Reading a nanobody's grip on a DUF1048 domain, one design at a time

The surface covered by this binder is a helical face of a DUF1048 domain-containing protein from Bacillota. It has a greasy middle, acidic residues around it, and a loop whose backbone is open to hydrogen bonding. The binder is a nanobody of 124 residues, and it reaches this face with all three of its CDR loops and a few framework residues. The structures here are predicted, and the verdicts on binding are computed from them; nothing was measured.

The target sequence is: MFKWYKKYREEKRDYKLYKKRIAALPEDYKTAMKAIETYLWNFAKGAGMFEILKNVLEMFENAAADNLELKAVIGDDLAEFADNLLNEYPEETWMDKQRTKLRDSIK
The starting nanobody is: QVQLVESGGGLVQAGGSLTLSCVASGRTPSIYRVGWFRQAPGKEREFVAAIRWNSGRTNYADSVKGRFTISRDDAKNTVYLQMNSLKPEETAVYYCAAVVIFRDSGRFTLYLYWGQGTQVTVSS

A model of the two together, with the target as the first chain:
Amino acid sequence: MFKWYKKYREEKRDYKLYKKRIAALPEDYKTAMKAIETYLWNFAKGAGMFEILKNVLEMFENAAADNLELKAVIGDDLAEFADNLLNEYPEETWMDKQRTKLRDSIK
Amino acid sequence: QVQLVESGGGLVQAGGSLTLSCVASGRTPSIYRVGWFRQAPGKEREFVAAIRWNSGRTNYADSVKGRFTISRDDAKNTVYLQMNSLKPEETAVYYCAAVVIFRDSGRFTLYLYWGQGTQVTVSS
């Protein structure tokens, strides 16, 4: 099996599982996860954003399993939470790519 | 890994005060939010108070507003819960919890860490 084909099949399977996992969340977590996904993909320059989203999903699953309300875990400002995720991974965003191009234009 | 250690629990009379502490240790984490939860015997764990690390913005359960104050000390990686005018129904194990967001060895880490808890007993 060609290495690129094996990698493609693994990524497709991971995405199907990820969607099933979101669907299994309690409603408040599901709504937040979908909103975060939509928001973060607006900034994504590539597949690295999917790793961030899978980690958010895992934390949400663990918190939901503990019967914690979403707002008790992340607070009442979903945009603030999502922006903090972006700040920890700026290199996964188009904004950082454009900033790097600007920075390098005068070197 | 992050480790959370609570202290300051004990026995207090109704109307009294206690200060709980939660010390975060381990690797230098990017703490997003730290909160206090409590669990009375036979009840589910409930939210008490939280502080957003960078902004200092606080949230309180309605049942404790005006009586409890959460604060932080950045230099010591410590969160405090000042509890005033304590009521017998506030007898519980109090847990510290932290949402941590950082990169570790090229991997994104987002996790909710829990302390072991500290017992607070409010006698009538």

Numbers simply count along each chain as shown, not by an antibody scheme. In the starting model, the nanobody's CDR3 covered the greasy middle: L110 packed on the target's V56, M59, F81 and L85, while F108 packed on I52, N55, L85 and Y89. In CDR1, Y32 lay over E80, F81 and N84, and R33 hydrogen-bonded to the backbone of A72 and V73. In CDR2, R52 paired with E80 and R57 with D76. Each design below changed two binder residues of the template, meaning the best design so far. A design became the new template only if it was predicted to be better.

The first design carried S to L at position 55 in CDR2 and F to D at position 102 in CDR3. It is more likely to bind than the start, by the model, and became the template. The contacts don't readily explain why. Residue 55 only grazed the target's E80 before and after, and residue 102 had no steady partner either way. Elsewhere L110 gained packing on N55, while R57 lost its salt bridge with D76.

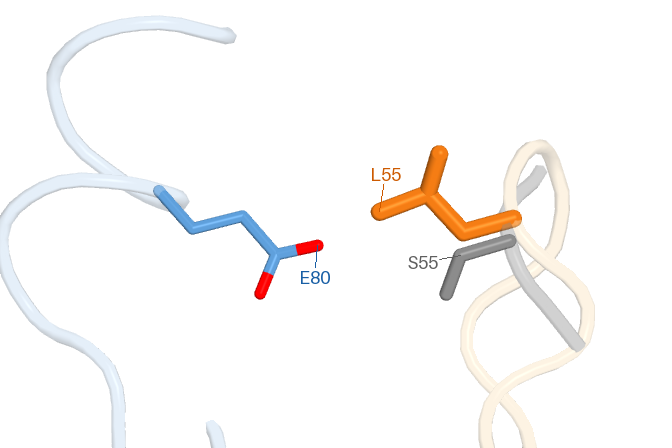
The S to L substitution at position 55, with the old side chain in gray, the new one in orange and the target's E80 in blue. Only one of the repeated predictions is pictured each time, with dashes for its possible hydrogen bonds; the text follows the consensus of the predictions, so the two can differ.

Next came D to F at position 102, restoring the original residue, together with L to A at position 110. This design is far less likely to bind, by the model, and the template stayed. L110 had packed on the target's N55, V56, M59 and F81, and A110 kept only M59. A plausible reason is that alanine is too small to fill that greasy spot, though F102 changed at the same time.

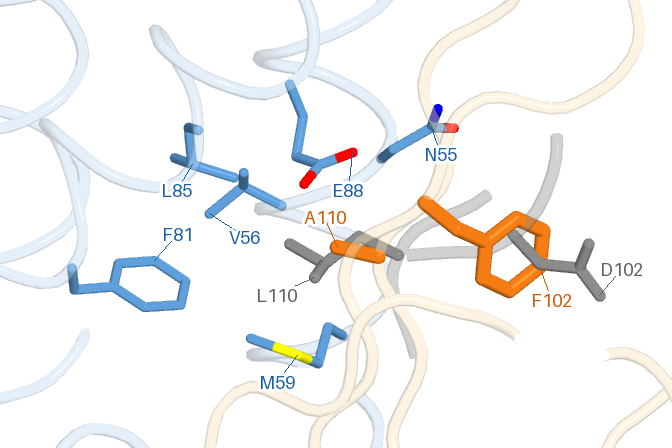
The L to A substitution at position 110 and D to F at position 102, with the target's N55, V56, M59, F81, L85 and E88.

Another design paired Y to F at position 32 with F to E at position 108. It is predicted to impair binding badly, so the template was kept. Y32 had packed on the target's E80, F81 and N84 and hydrogen-bonded to the backbone of F81; phenylalanine keeps the ring but lacks the hydroxyl. F108 had packed on I52, N55, L85 and Y89, where glutamate would likely be a poor fit because it swaps a greasy ring for a charge. The model could no longer place this binder with confidence, so the two effects can't be separated.

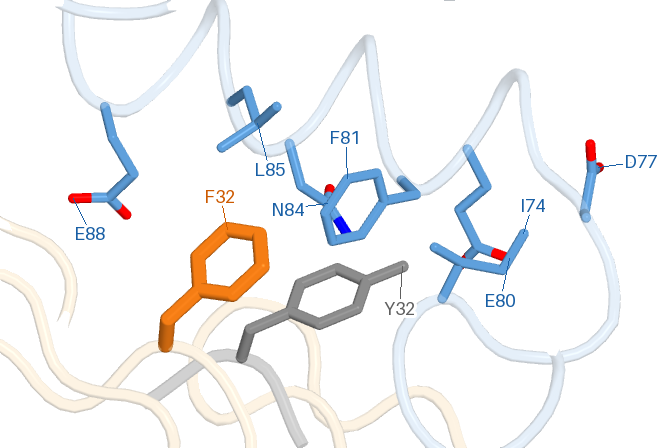
The Y to F substitution at position 32, with the target's E80, F81 and N84 among the residues drawn.

R to L at position 103 and L to N at position 110 were then tried together. Predicted binding was strongly diminished, and the template did not change. R103 had hydrogen-bonded to the backbone of the target's E88 and packed on Y89, while L110 sat among N55, V56, M59 and F81. Leucine can't make the arginine's hydrogen bond, and asparagine is probably too polar for the greasy site. No dependable arrangement was left to show which mattered more.

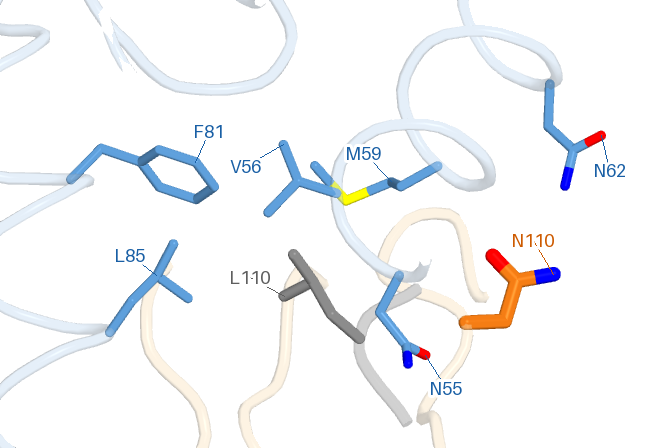
The L to N substitution at position 110, laid onto the earlier design's pose, with the target's N55, V56, M59, F81 and L85.

The following design had I to Y at position 101 and L to N at position 112. By the model it is far less likely to bind, and it was set aside. I101 had packed on the target's E88, and L112 on M59 and V73. The likely trouble is bulk at the first position, polarity at the second, or both; the predicted pose was too uncertain to say.

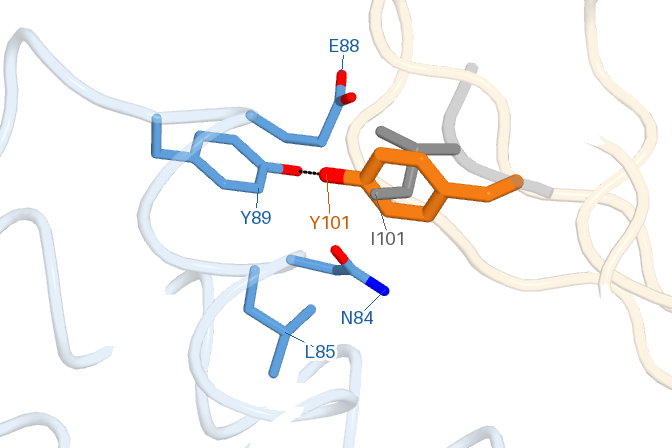
The I to Y substitution at position 101, with the target's N84, L85, E88 and Y89.

P to S at position 29 in CDR1 was combined with V to L at position 99 in CDR3. This design is predicted to improve binding, and it became the template. Residue 29 had no steady contact with the target before or after. V99 had packed on the target's M59 and V73, and L99 added I74, perhaps because leucine is the larger greasy side chain. There were costs too, including the hydrogen bond from S30 to E88, so the gain can't be pinned on L99 alone.

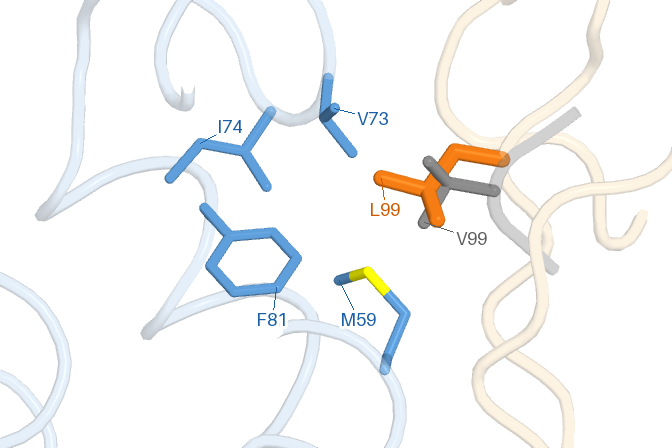
The V to L substitution at position 99, with the target's M59, V73, I74 and F81.

With that template, R to N at position 52 was joined by L to V at position 110. The pair is predicted to boost binding, and the design was carried forward. R52 had formed a salt bridge with the target's E80, which N52 replaced with a hydrogen bond. V110 still packed on N55, V56, M59 and F81, as one might expect from a side chain that is smaller but still greasy. Nearby, R57 exchanged a salt bridge with E80 for one with D76, and N59 gained a hydrogen bond to D76. Which change helped most is unknown.

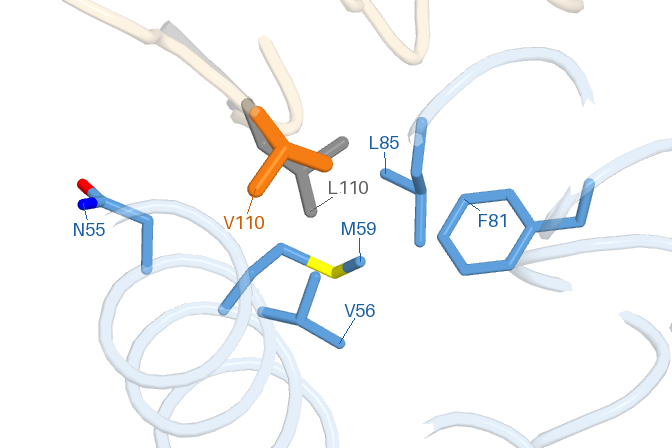
The L to V substitution at position 110, with the target's N55, V56, M59, F81 and L85.

Y to H at position 32 and L to Y at position 112 made up the next design. It is predicted to diminish binding severely, leaving the template in place. Y32 still packed on the target's E80, F81 and N84 and bonded to the backbone of F81, whereas L112 now only brushed M59, L68 and V73. Histidine is a smaller, more polar ring, which may cover that patch less well, but the binder's placement became unreliable and L112 had changed as well.

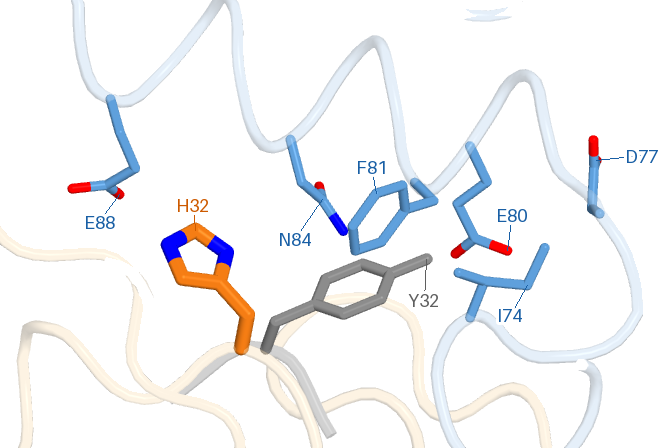
The Y to H substitution at position 32, with the target's E80, F81 and N84 among the residues drawn.

Two neighbors in CDR1 changed at once in the next design: Y to D at position 32 and R to Y at position 33. It is much less likely to bind, by the model, and the template held. R33 had hydrogen-bonded to the backbone of the target's K71, A72 and V73 and packed on I74 and G75. An aspartate at 32 would bring negative charge toward E80, a probable source of repulsion. Still, both anchors were altered, and the new pose can't be trusted to divide the blame.

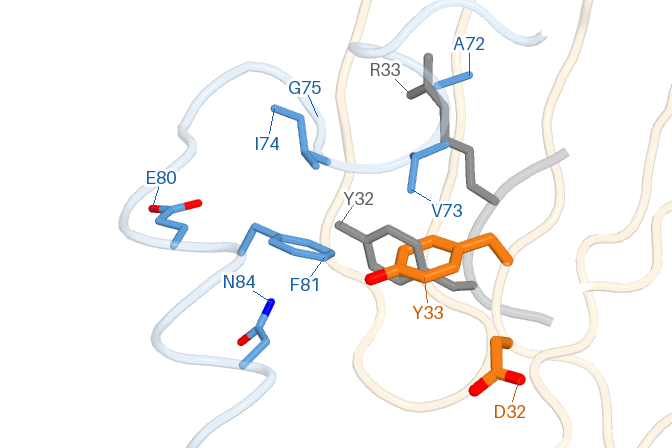
The R to Y substitution at position 33 and Y to D at position 32, with the target's A72, V73, I74, G75, E80, F81 and N84.

R to M at position 33 was tested with R to N at position 103. Binding is predicted to suffer heavily, and the template remained. Besides the contacts of R33, this removed those of R103: a salt bridge with the target's E51, a hydrogen bond to the backbone of E88, and packing on E88 and P90. Losing two positive charges against an acidic target probably hurt, but the model offered no firm pose to check.

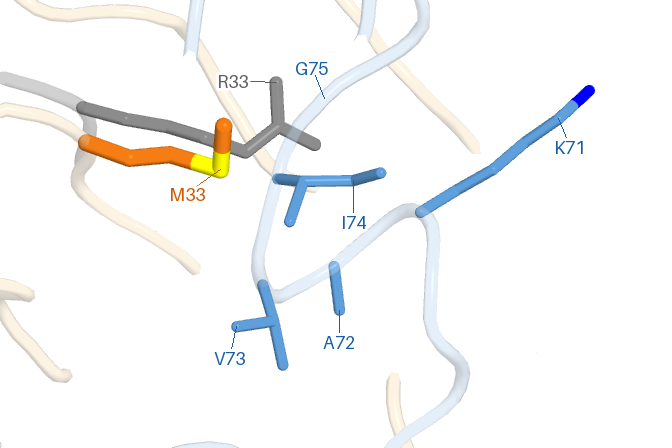
The R to M substitution at position 33, with the target's K71, A72, V73, I74 and G75.

R to L at position 33 then came with L to M at position 55. The design is far less likely to bind, by the model, and was not kept. Leucine can't replace the hydrogen bonds from R33 to the backbone of the target's K71, A72 and V73. L55, which packed on E80, gave way to another greasy side chain, so suspicion leans toward position 33 without being proved.

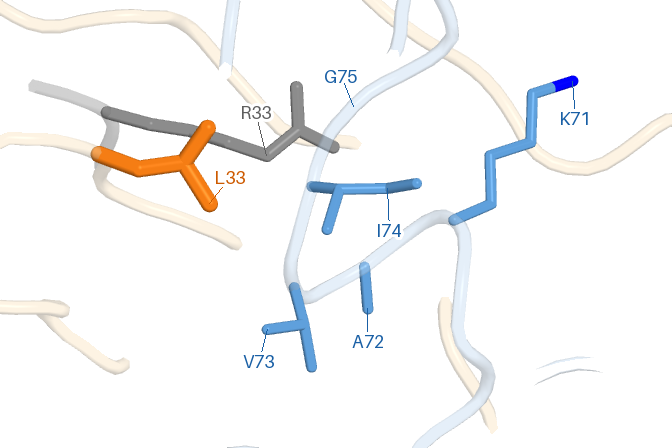
The R to L substitution at position 33, with the target's K71, A72, V73, I74 and G75.

L to F at position 55 was paired with F to S at position 108. This is predicted to impair binding by a wide margin, and the template stood. F108 had packed on the target's E51, I52, N55 and E88, and its backbone had bonded to E51. Serine is small and polar, so it probably leaves much of that surface uncovered. The larger ring at 55 may have contributed, and no confident arrangement settled the matter.

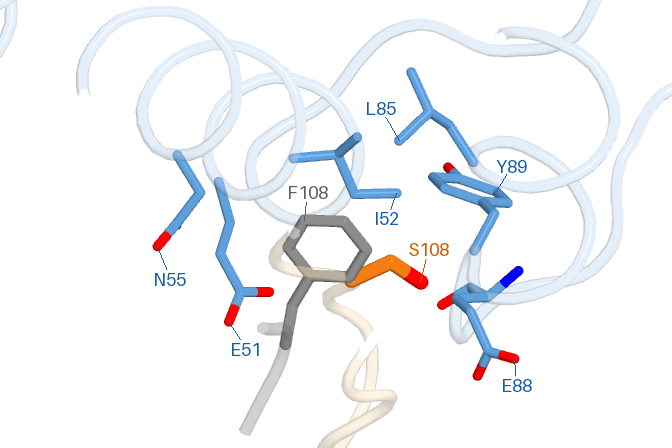
The F to S substitution at position 108, laid onto the earlier design's pose, with the target's E51, I52, N55, L85, E88 and Y89.

R to L at position 33 returned, now beside I to S at position 101. Again the design is predicted to diminish binding greatly, and the template was unchanged. I101 had by now come to pack on the target's F81, N84 and L85, where serine offers little greasy surface. Position 33 had the same shortcoming as before, and the pair doesn't show how the loss was shared.

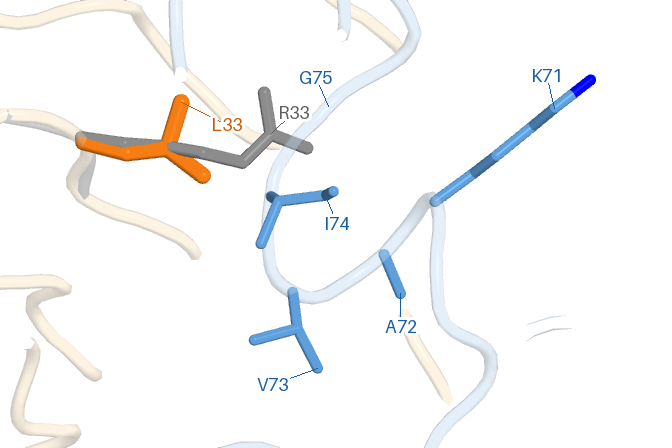
The R to L substitution at position 33, laid onto the earlier design's pose, with the target's K71, A72, V73, I74 and G75.

Next, R to P at position 33 was combined with F to Q at position 108. By the model, binding is far less likely, and the template was retained. Proline has no side-chain group to hydrogen-bond to the target's K71, A72 and V73, and glutamine replaces an aromatic ring with a polar chain beside I52. Either could plausibly weaken the interface; the prediction was too unsure of the pose to choose.

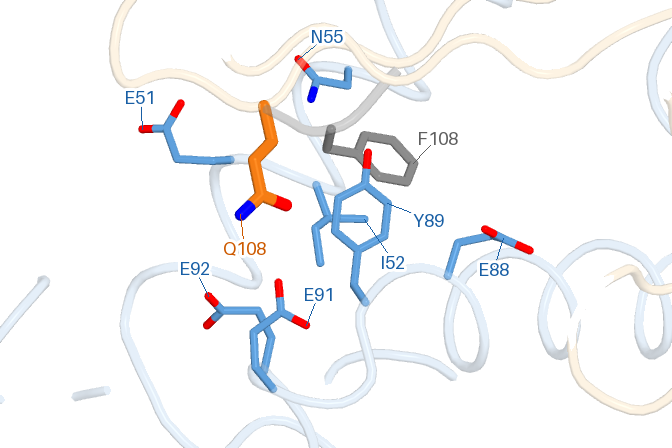
The F to Q substitution at position 108, with the target's E51, I52, N55, E88 and Y89 among the residues drawn.

Y to R at position 32 accompanied R to H at position 103. The design is predicted to bind far less well, so the template was kept. Here the contacts could be read. R32 gained a salt bridge with the target's E88 but lost packing on E80 and F81 and the bond to the backbone of F81. H103 still touched E88, but the salt bridge with E51 was gone. The new charge pairing apparently did not make up for these losses.

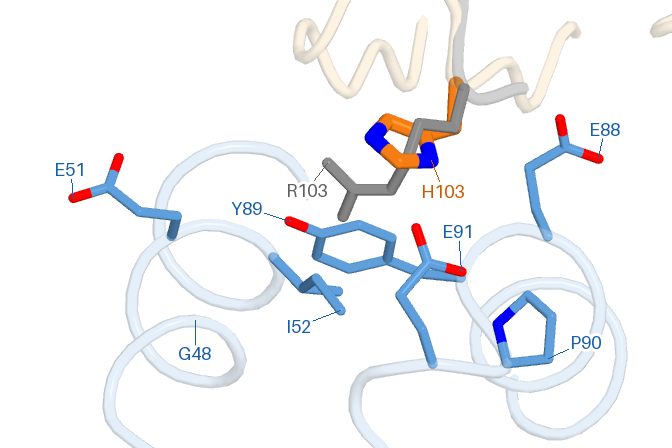
The R to H substitution at position 103, with the target's E51, E88, Y89 and P90 among the residues drawn.

Y to M at position 32 was tried with I to N at position 101. It is much less likely to bind, by the model, and the template stayed as it was. M32 kept packing on the target's F81 and N84 but lost E80 and the hydrogen bond to the backbone of F81. N101 moved from F81, N84 and L85 to E88 and Y89, with a hydrogen bond to Y89. That one polar contact seems a poor trade for greasy packing, though R103 also lost its salt bridge with E51.

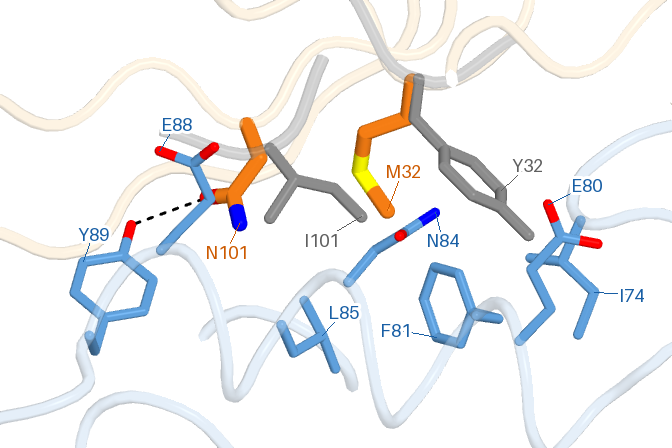
The Y to M substitution at position 32 and I to N at position 101, with the target's E80, F81, N84, L85, E88 and Y89 among the residues drawn.

The best design overall was therefore the template set by R to N at position 52 with L to V at position 110. It also carries P29S, S55L, V99L and F102D, and is predicted to bind far better than the start.

The final nanobody is: QVQLVESGGGLVQAGGSLTLSCVASGRTSSIYRVGWFRQAPGKEREFVAAINWNLGRTNYADSVKGRFTISRDDAKNTVYLQMNSLKPEETAVYYCAALVIDRDSGRFTVYLYWGQGTQVTVSS

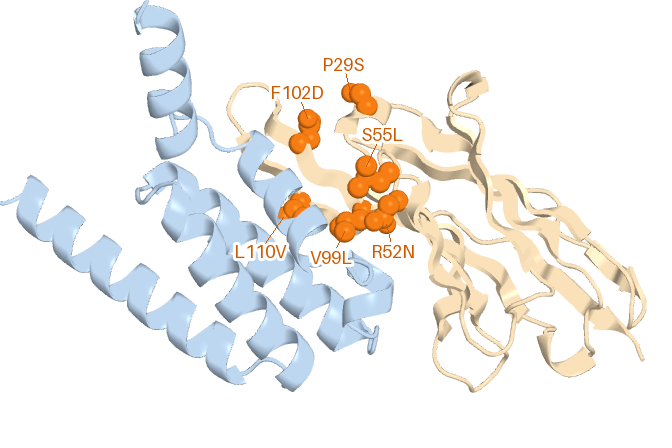
The whole final complex, with the target in pale blue, the binder in pale orange, and the side chains that differ from the start as orange spheres.

What does this target want from a binder? The predictions favor greasy CDR3 side chains over its middle. Position 110 suited leucine or valine, next to the target's V56, M59 and F81, while designs with alanine or asparagine there fared badly. Leucine at 99 and isoleucine at 101 belong to the same greasy patch, and F108 is best left aromatic: glutamate, serine and glutamine all appeared in failing designs.

In CDR1, the predictions favor keeping Y32, for both its ring and its hydrogen bond to the backbone of F81, since none of five replacements held up. They also favor R33, which bonds to the backbone of K71, A72 and V73, and R103, which pairs with E51. At 52, by contrast, a polar asparagine facing E80 was accepted in place of arginine. Leucine at 55 came in with a better design, but its own share is unclear, as is that of D102, which sits near the like-charged E88.

The things to avoid are polar or undersized residues in the greasy middle, added negative charge near the target's acidic residues, and the loss of R33 or R103. Every design changed two residues at once, so these are patterns across pairs, and single substitutions would be the fairest way to test them.